Redesigning a minibinder against a Methylophilus response regulatory domain

The target is a response regulatory domain-containing protein from Methylophilus; domains of this family typically act as switches controlled by phosphorylation of an aspartate. All the structures described here are models, and every verdict on binding comes from a computed interface score, not from a measurement.

Target sequence: MNILIVEDDLDTREILSELLELQGHAIVTASEAHHALDILRQPSAIDLLITDVSLPGMSGIELAKISKTIQPAIGIMVCSGYGEQHCEALPFSVEWSQKPLEMDAFMAAIERFSGTRQ

The binder is a 92-residue helical minibinder.

Starting design: SLFARFVYAMSNIVRAYRRGEITAEEALRRFRNLLIEMKRRGLTKREILAVIRTFKYEIRQAAKSDPSIDPRDTRLMLRTGNELERIVAASN

Predicted structure:
Amino acid sequence: MNILIVEDDLDTREILSELLELQGHAIVTASEAHHALDILRQPSAIDLLITDVSLPGMSGIELAKISKTIQPAIGIMVCSGYGEQHCEALPFSVEWSQKPLEMDAFMAAIERFSGTRQ
Amino acid sequence: SLFARFVYAMSNIVRAYRRGEITAEEALRRFRNLLIEMKRRGLTKREILAVIRTFKYEIRQAAKSDPSIDPRDTRLMLRTGNELERIVAASN
Repeated sequence: MNILIVEDDLDTREILSELLELQGHAIVTASEAHHALDILRQPSAIDLLITDVSLPGMSGIELAKISKTIQPAIGIMVCSGYGEQHCEALPFSVEWSQKPLEMDAFMAAIERFSGTRQ
Repeated sequence: SLFARFVYAMSNIVRAYRRGEITAEEALRRFRNLLIEMKRRGLTKREILAVIRTFKYEIRQAAKSDPSIDPRDTRLMLRTGNELERIVAASN
């Protein structure tokens, strides 16, 4: 899959990229939502957006909504921390991941997403 | 994949520590044995280093989010993880 990871924490961004590359995915990263949107506006299809709820300047939920507008087929995974529960009903499916990330559960969720889209 | 199963095994060790089922010392003993098994099973240096870095990541994240974790355990586990990373990076 072509995966866009939006994460402002360098440690998290680097480890997620490494693990998913080792799983055979093509990874692009952004540290904030504006850069992610610039990437999404390029011709290359992104199969999955992985975003943190808390981003500088824009929530990951708002980023997900805009991303669906730009690339309607894009899958959405949102990583939320303690107390960052999102109650808003969304017009599209979202895969939720609880922080702190347990990497085995995270990788299993990616595999389920990959299998569903195939 | 075999790599994913070793990531699962590593995360299980961290979970057992966080649940209070094992000590930090026992977690590290199990982690060292996991790395030995990874090498025996023919996982690449890159894959073994990725598991060590992921172990350190999970320990750092747990320490940030769980105030019940003893900071001495965090220091021990991260120091040991750094040492293991150096050893594997220098090996054939």

The starting design used its first and third helices to grip the target, while its second helix stayed away from the interface. The site combined a target helix running from Asp11 to Gln23, a loop around Pro100 to Glu102, and a second helix from Met103 to Glu111. From binder helix 1, Phe3 sat against target Leu19, Leu22 and Met107, Val7 against Met103 and Met107, and Tyr8 and Ser11 against Asp104, while Arg15 formed salt bridges with Glu102 and Asp104. From binder helix 3, Arg46 paired with target Glu18 and Glu21, and Arg60 with Asp11. Tyr57 lay over Asp11, Thr12, Ile15 and Met103, with a hydrogen bond to Thr12. Next to it, Glu58 hydrogen-bonded to the backbone of Met103. Thr54 also touched Met103, and Ser65 rested on Pro100.

The first mutant was p.Ala4Leu/p.Leu43His. Ala4, on binder helix 1, only grazed target Gln23 and Met107, and Leu43, in a loop, had no lasting contact with the target. Predicted binding was stronger, and both edits were carried into the running best. Leu4 now rested on Gln23, Met107 and Glu111, while His43 still made no steady contact. The larger nonpolar side chain probably filled space that alanine left open, although the share owed to His43 is unknown.

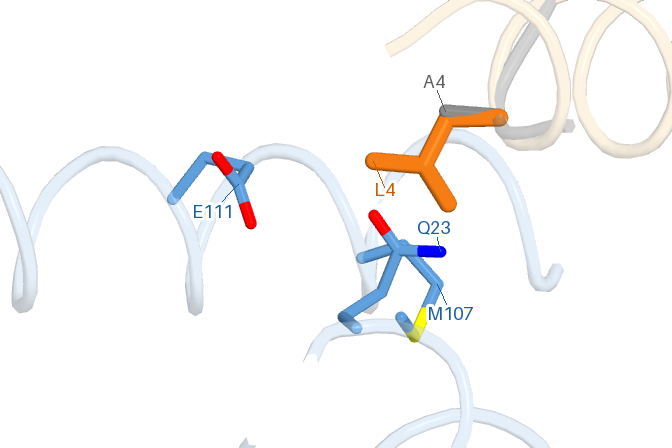
Close-up of p.Ala4Leu with target residues Gln23, Met107 and Glu111; the old side chain is gray, the new one orange and the target's residues blue. Only one of the repeated predictions is pictured each time, with dashes for its possible hydrogen bonds; the text goes by what most predictions agree on, which may be fewer bonds.

The next mutant, p.Ser1Glu/p.Ala50Asp, touched both ends of the interface. Ser1 hydrogen-bonded to target Gln23, and Ala50, on binder helix 3, lightly brushed Glu18, Leu19 and Leu22. Predicted binding was much weaker, so the running best was kept. The model gave no trustworthy placement for the pair, so no new contacts can be described. One plausible problem is that Asp50 would put a negative charge near Glu18 and two leucines, but the edits were not tested apart.

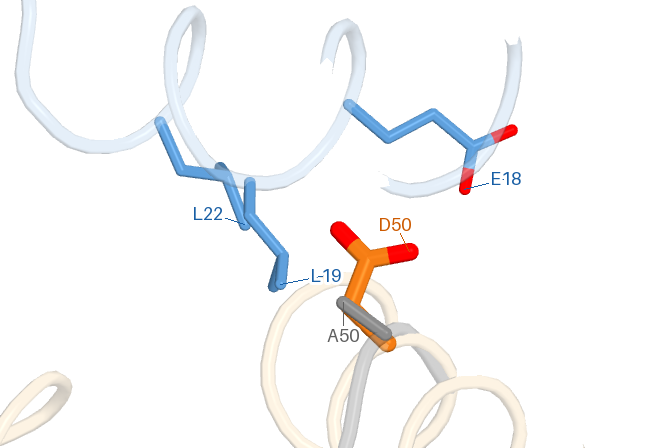
Close-up of p.Ala50Asp with target residues Glu18, Leu19 and Leu22.

In p.Phe3Tyr/p.Thr54Val, Phe3 started out against target Leu19 and Leu22, and Thr54 against Met103. This mutant came out weaker in predicted binding and was dropped. Tyr3 kept Leu22 and gained a hydrogen bond to the backbone of Leu19, while Val54 reached Ile15, Leu19 and Met103. Elsewhere, Ser11 lost its hydrogen bond to the backbone of Asp104, and Arg53 replaced Arg46 as the salt-bridge partner of Glu18. The local contacts look as good as before, so they do not explain the drop.

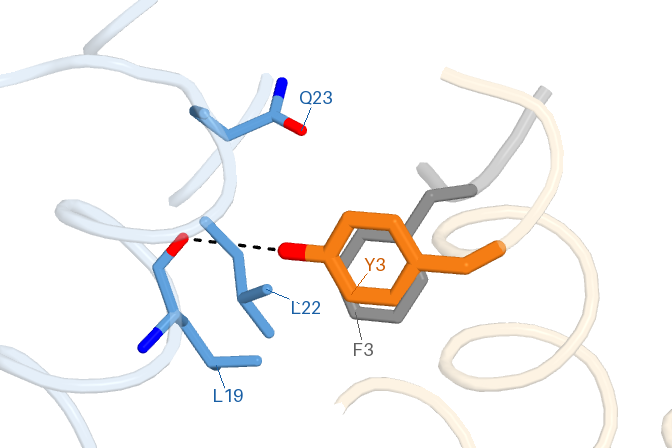
Close-up of p.Phe3Tyr with target residues Leu19, Leu22 and Gln23.

The mutant p.Arg32Glu/p.Tyr57Phe paired a site away from the target with a central one. Arg32, on binder helix 2, made no steady contact; Tyr57 covered Asp11, Thr12, Ile15 and Met103 and hydrogen-bonded to Thr12. Predicted binding became stronger, and both edits joined the running best. Phe57 covered the same four residues without the hydrogen bond, and Glu32 remained clear of the target. Perhaps burying the tyrosine's hydroxyl had cost more than its hydrogen bond returned, but the edit at position 32 may also have contributed.

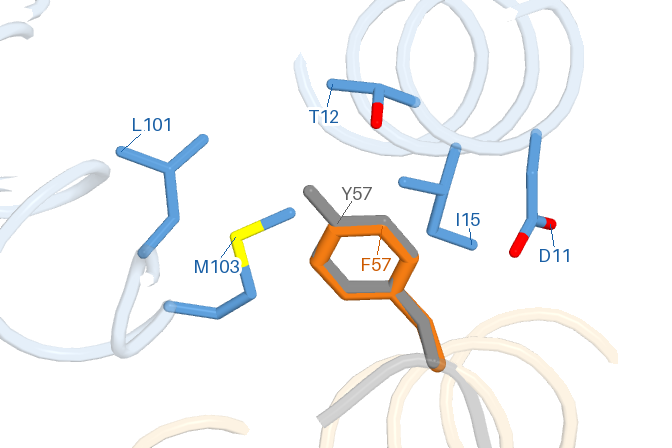
Close-up of p.Tyr57Phe with target residues Asp11, Thr12, Ile15, Leu101 and Met103.

Three helix positions changed together in p.Phe3Met/p.Leu4Gln/p.Ala50Gly. Phe3 sat on target Leu19 and Leu22, Leu4 on Gln23, Met107 and Glu111, and Ala50 made slight contact with Ile15, Glu18, Leu19 and Leu22. The prediction was much weaker binding, and the running best stood. Again the model offered no reliable pose. Polar Gln4 probably suits the nonpolar part of this patch less well than leucine, though the blame cannot be divided among the three edits.

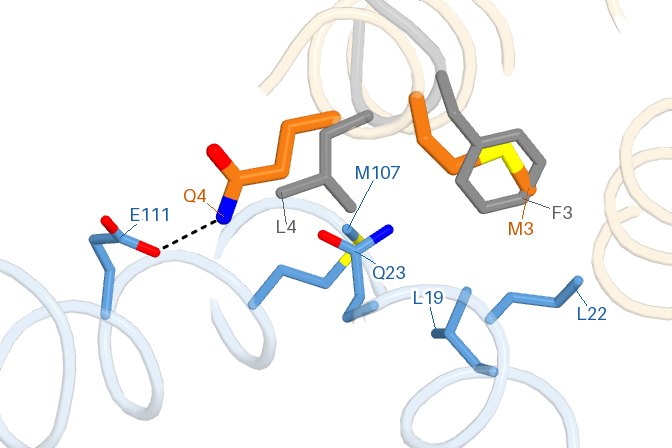
Close-up of p.Leu4Gln and p.Phe3Met with target residues Leu19, Leu22, Gln23, Met107 and Glu111.

A gentler mutant was p.Arg18Lys/p.Thr23Ser. Arg18 formed a salt bridge with target Glu102, and Thr23, in a loop, had no steady contact. Predicted binding was essentially unchanged, and the running best was left as it was. Lys18 kept the salt bridge, and Ser23 stayed clear of the target. Both residues at position 18 carry the positive charge that Glu102 can pair with, which likely explains the tie.

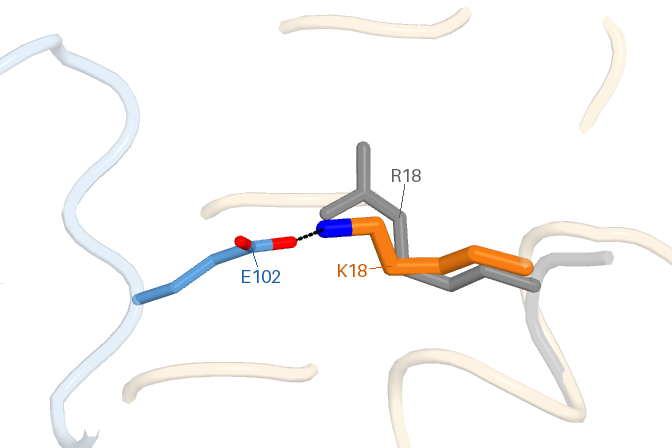
Close-up of p.Arg18Lys with target residue Glu102.

The mutant p.Glu47Arg/p.Thr54Val/p.Phe57Met altered three neighbors on binder helix 3. Glu47 skimmed target Leu22, Thr54 touched Ile15 and Met103, and Phe57 covered Asp11, Thr12, Ile15 and Met103. Predicted binding was much weaker, so none of the edits was kept. Arg47 settled on Leu22, Val54 held the same contacts as threonine, and Met57 gained Leu16 but lost Asp11. Arg60 also lost its salt bridge with Asp11. Losing the flat aromatic ring and that charge pair may both have hurt.

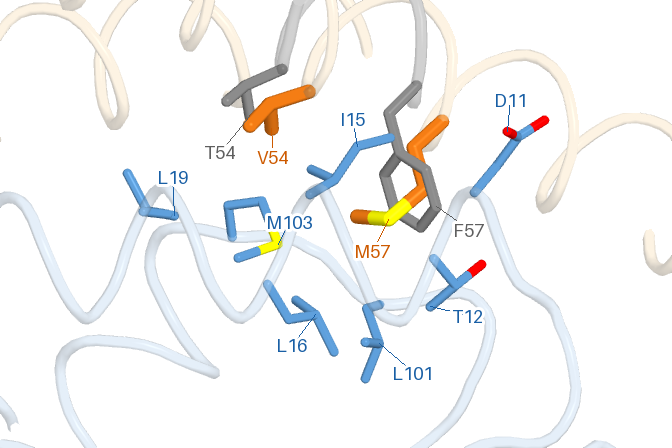
Close-up of p.Phe57Met and p.Thr54Val with target residues Asp11, Thr12, Ile15, Leu16, Leu19, Leu101 and Met103.

Two of the edits in p.Tyr8Gln/p.Arg18Met/p.Arg46Gln removed positive charges. Tyr8 lay against target Asp104, Arg18 paired with Glu102, and Arg46 bridged Glu18 and Glu21 while resting on Leu22. The mutant was predicted to bind more weakly and was set aside. Gln8 still touched Asp104, Met18 had no steady contact, and Gln46 kept only Leu22. Arg53 picked up a salt bridge with Glu18, which evidently did not make up the difference. Lost charge pairing with an acidic surface is the likeliest reason.

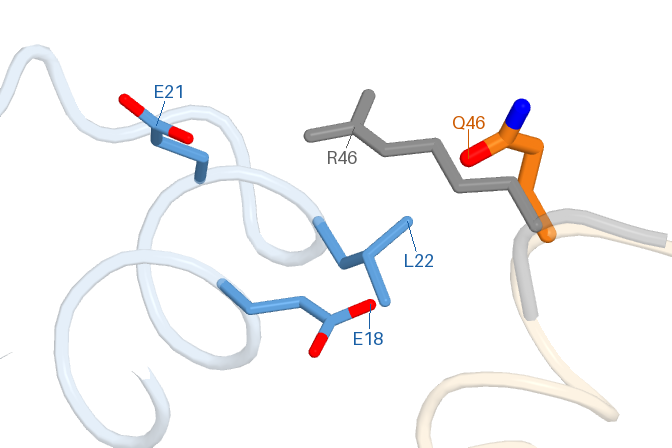
Close-up of p.Arg46Gln with target residues Glu18, Glu21 and Leu22.

Lysine returned at position 18 in p.Ala9Gly/p.Arg18Lys. Ala9, on binder helix 1, had no steady contact, and Arg18 was again paired with target Glu102. Predicted binding was about the same, and the running best did not change. Gly9 also made no contact, and Lys18 kept the salt bridge. This fits the idea that either positively charged side chain serves here.

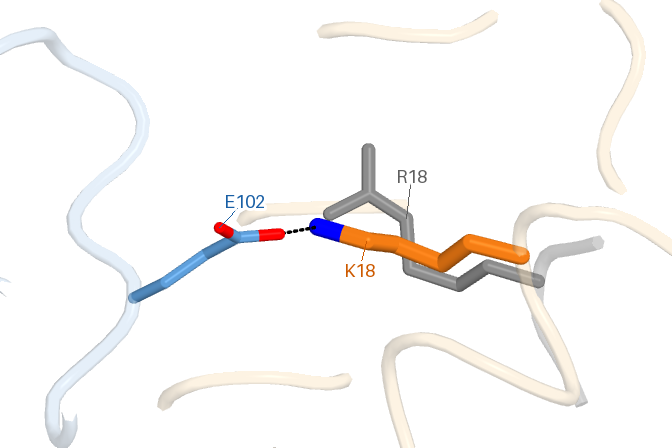
Close-up of p.Arg18Lys with target residue Glu102.

The mutant p.Ser11Tyr/p.Gln61Tyr placed a large aromatic residue on each of the two binding helices. Ser11 touched target Asp104 and hydrogen-bonded to its backbone, while Gln61 only skimmed Pro100. Predicted binding was much weaker, and the running best remained. Tyr11 moved onto Glu102 and Tyr61 rested on Pro100, but Arg18 lost its salt bridge with Glu102, and Thr54 lost Ile15 and Met103. Tyr11 was probably too bulky for a spot that had held a small serine, although Tyr61 may share the blame.

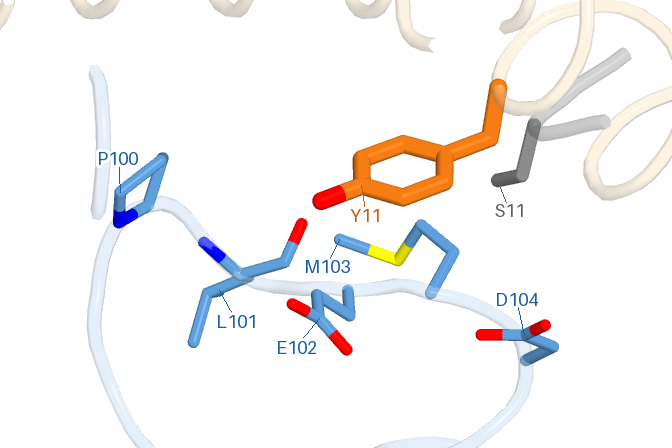
Close-up of p.Ser11Tyr with target residues Pro100, Leu101, Glu102, Met103 and Asp104.

In p.Phe57Ile/p.Glu58Gly/p.Ser65His, Phe57 covered target Asp11, Thr12, Ile15 and Met103, Glu58 touched Met103 and hydrogen-bonded to its backbone, and Ser65 lay on Pro100. The result was much weaker predicted binding, and no edit was retained. Ile57 reached only Asp11 and Ile15, Gly58 had no steady contact, and His65 stayed on Pro100. The likely cause is lost coverage around Met103, since isoleucine lacks the ring and glycine has no side chain to offer.

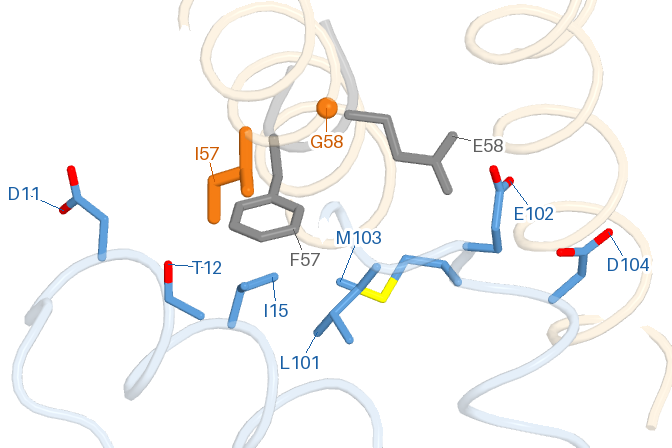
Close-up of p.Phe57Ile and p.Glu58Gly with target residues Asp11, Thr12, Ile15, Leu101, Glu102, Met103 and Asp104.

Position 58 changed again in p.Met10Val/p.Phe31Leu/p.Glu58Leu. Met10 and Phe31 made no steady contact with the target, while Glu58 touched Met103 and hydrogen-bonded to its backbone. Predicted binding was stronger, and all three edits entered the running best. Leu58 kept Met103 but gave up the hydrogen bond; Val10 and Leu31 remained off the target. Val7 gained Leu19, Ser11 an added hydrogen bond to Asp104, and Gln61 contact with Pro100. A nonpolar side chain probably suits Met103 better than a charged one, but the other two edits could have helped.

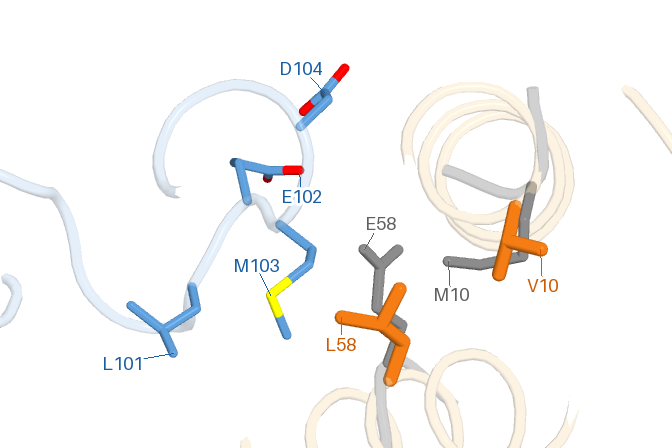
Close-up of p.Glu58Leu and p.Met10Val with target residues Leu101, Glu102, Met103 and Asp104.

The mutant p.Phe3Met/p.Arg15His changed two contact residues on binder helix 1. Phe3 lay on target Leu19 and Leu22, and Arg15 formed salt bridges with Glu102 and Asp104. Predicted binding was weaker, and the running best held. Met3 kept only Leu22, and His15 had just a hydrogen bond to Glu102. Ser1 also lost its hydrogen bond to Gln23. Reduced charge pairing and thinner nonpolar contact both fit the result.

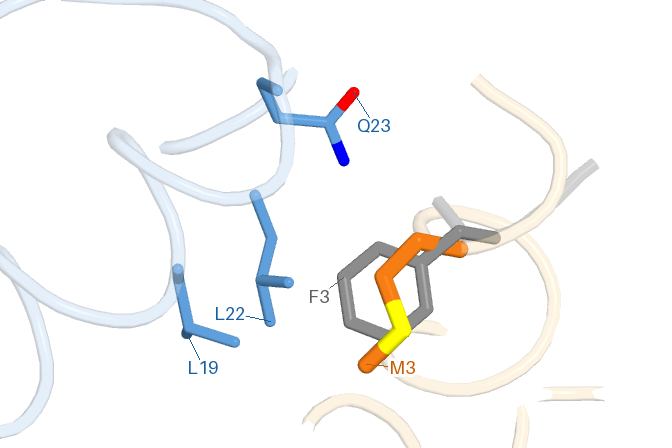
Close-up of p.Phe3Met with target residues Leu19, Leu22 and Gln23.

For p.Ala50Val/p.Leu58His, the starting contacts were Ala50 lightly against target Ile15, Glu18, Leu19 and Leu22, and Leu58 on Met103. This mutant, too, was weaker in predicted binding and went no further. Val50 pressed more fully on Glu18, Leu19 and Leu22, and His58 stayed on Met103, but Ser1 lost its hydrogen bond to Gln23 and Ser11 both of its bonds to Asp104. Perhaps the bulkier Val50 shifted the helices slightly, though the more polar His58 could equally be at fault.

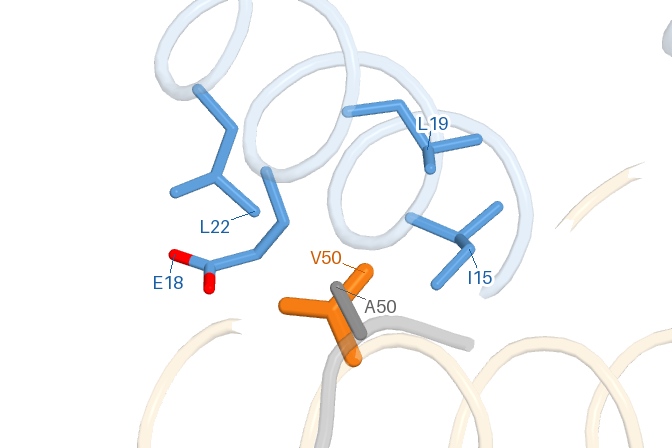
Close-up of p.Ala50Val with target residues Ile15, Glu18, Leu19 and Leu22.

In p.Leu4Ala/p.Tyr8Phe/p.Glu47Asp, Leu4 rested on target Gln23, Met107 and Glu111, Tyr8 on Asp104, and Glu47 grazed Leu22. Predicted binding was much weaker, and the running best was unchanged. Ala4 barely reached Gln23, while Phe8 and Asp47 kept roughly the contacts of their predecessors. Ser11 lost its hydrogen bonds to Asp104. The clearest local loss was the nonpolar contact of Leu4, so that is the likeliest contributor.

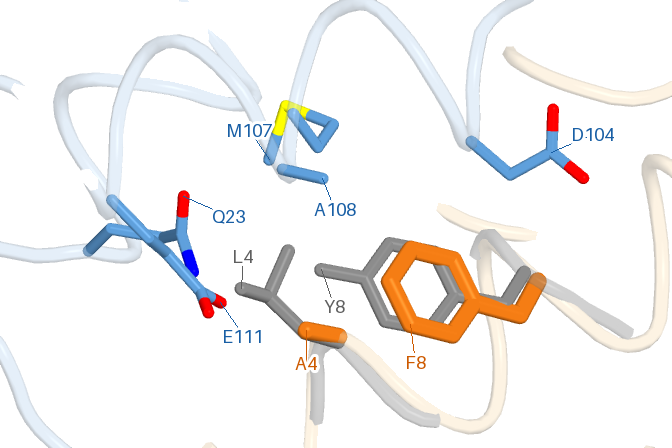
Close-up of p.Tyr8Phe and p.Leu4Ala with target residues Gln23, Asp104, Met107, Ala108 and Glu111.

The mutant p.Phe3Leu/p.Tyr8Leu replaced two aromatic residues on binder helix 1. Phe3 sat on target Leu19 and Leu22, and Tyr8 on Asp104. Predicted binding was weaker, and the edits were not adopted. Leu3 kept Leu22 but not Leu19, Leu8 still touched Asp104, and Ser11 lost its hydrogen bond to the backbone there. A smaller side chain at position 3 probably covers the leucine pair less well.

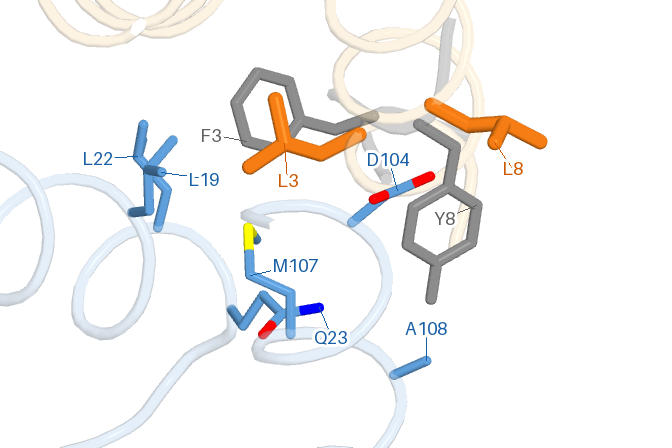
Close-up of p.Phe3Leu and p.Tyr8Leu with target residues Leu19, Leu22, Gln23, Asp104, Met107 and Ala108.

The overall best was therefore the mutant that brought in p.Met10Val/p.Phe31Leu/p.Glu58Leu, on top of p.Ala4Leu/p.Leu43His and p.Arg32Glu/p.Tyr57Phe. Its predicted binding was much stronger than that of the starting design, with a confidently modelled interface.

Final design: SLFLRFVYAVSNIVRAYRRGEITAEEALRRLENLLIEMKRRGHTKREILAVIRTFKFLIRQAAKSDPSIDPRDTRLMLRTGNELERIVAASN

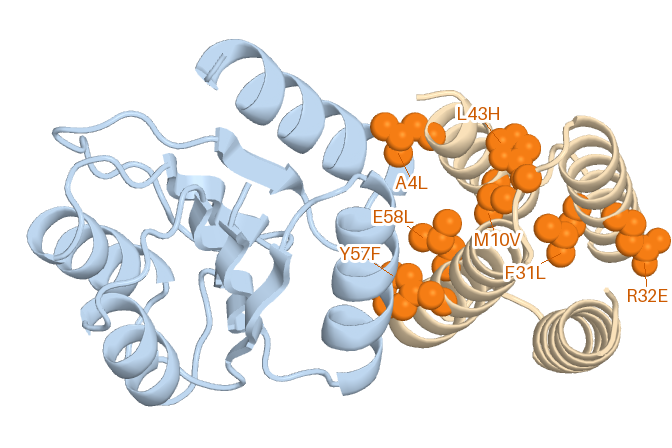
The whole final complex, with the target in pale blue, the binder in pale orange and the side chains that differ from the start as orange spheres.

Taken together, the predictions favor a binder that covers the target's nonpolar patches and pairs positive charges with its acidic rim. Phe3 belongs over target Leu19 and Leu22: tyrosine, methionine and leucine there all appeared in weaker mutants. Leucine at position 4 suits the patch around Met107, where alanine and glutamine came with large losses. Phe57 is favored over Asp11, Thr12, Ile15 and Met103, with methionine and isoleucine best avoided, and Leu58 is favored against Met103 over glutamate, glycine or histidine. Around the edge, position 18 needs a positive charge for Glu102, and lysine served as well as arginine. Arginine is also the safer choice at position 15, facing Glu102 and Asp104, and at position 46, facing Glu18 and Glu21. Position 11 seems to want a small polar residue such as serine near Asp104, and position 50 a small alanine, since aspartate, glycine and valine all came with weaker predictions. Tyr8 is worth keeping, although its replacements touched Asp104 too. Nearly all of these edits were tested in combination, so apart from the lysine swap at position 18, which held up in two mutants, each lesson is a lean and not a proof.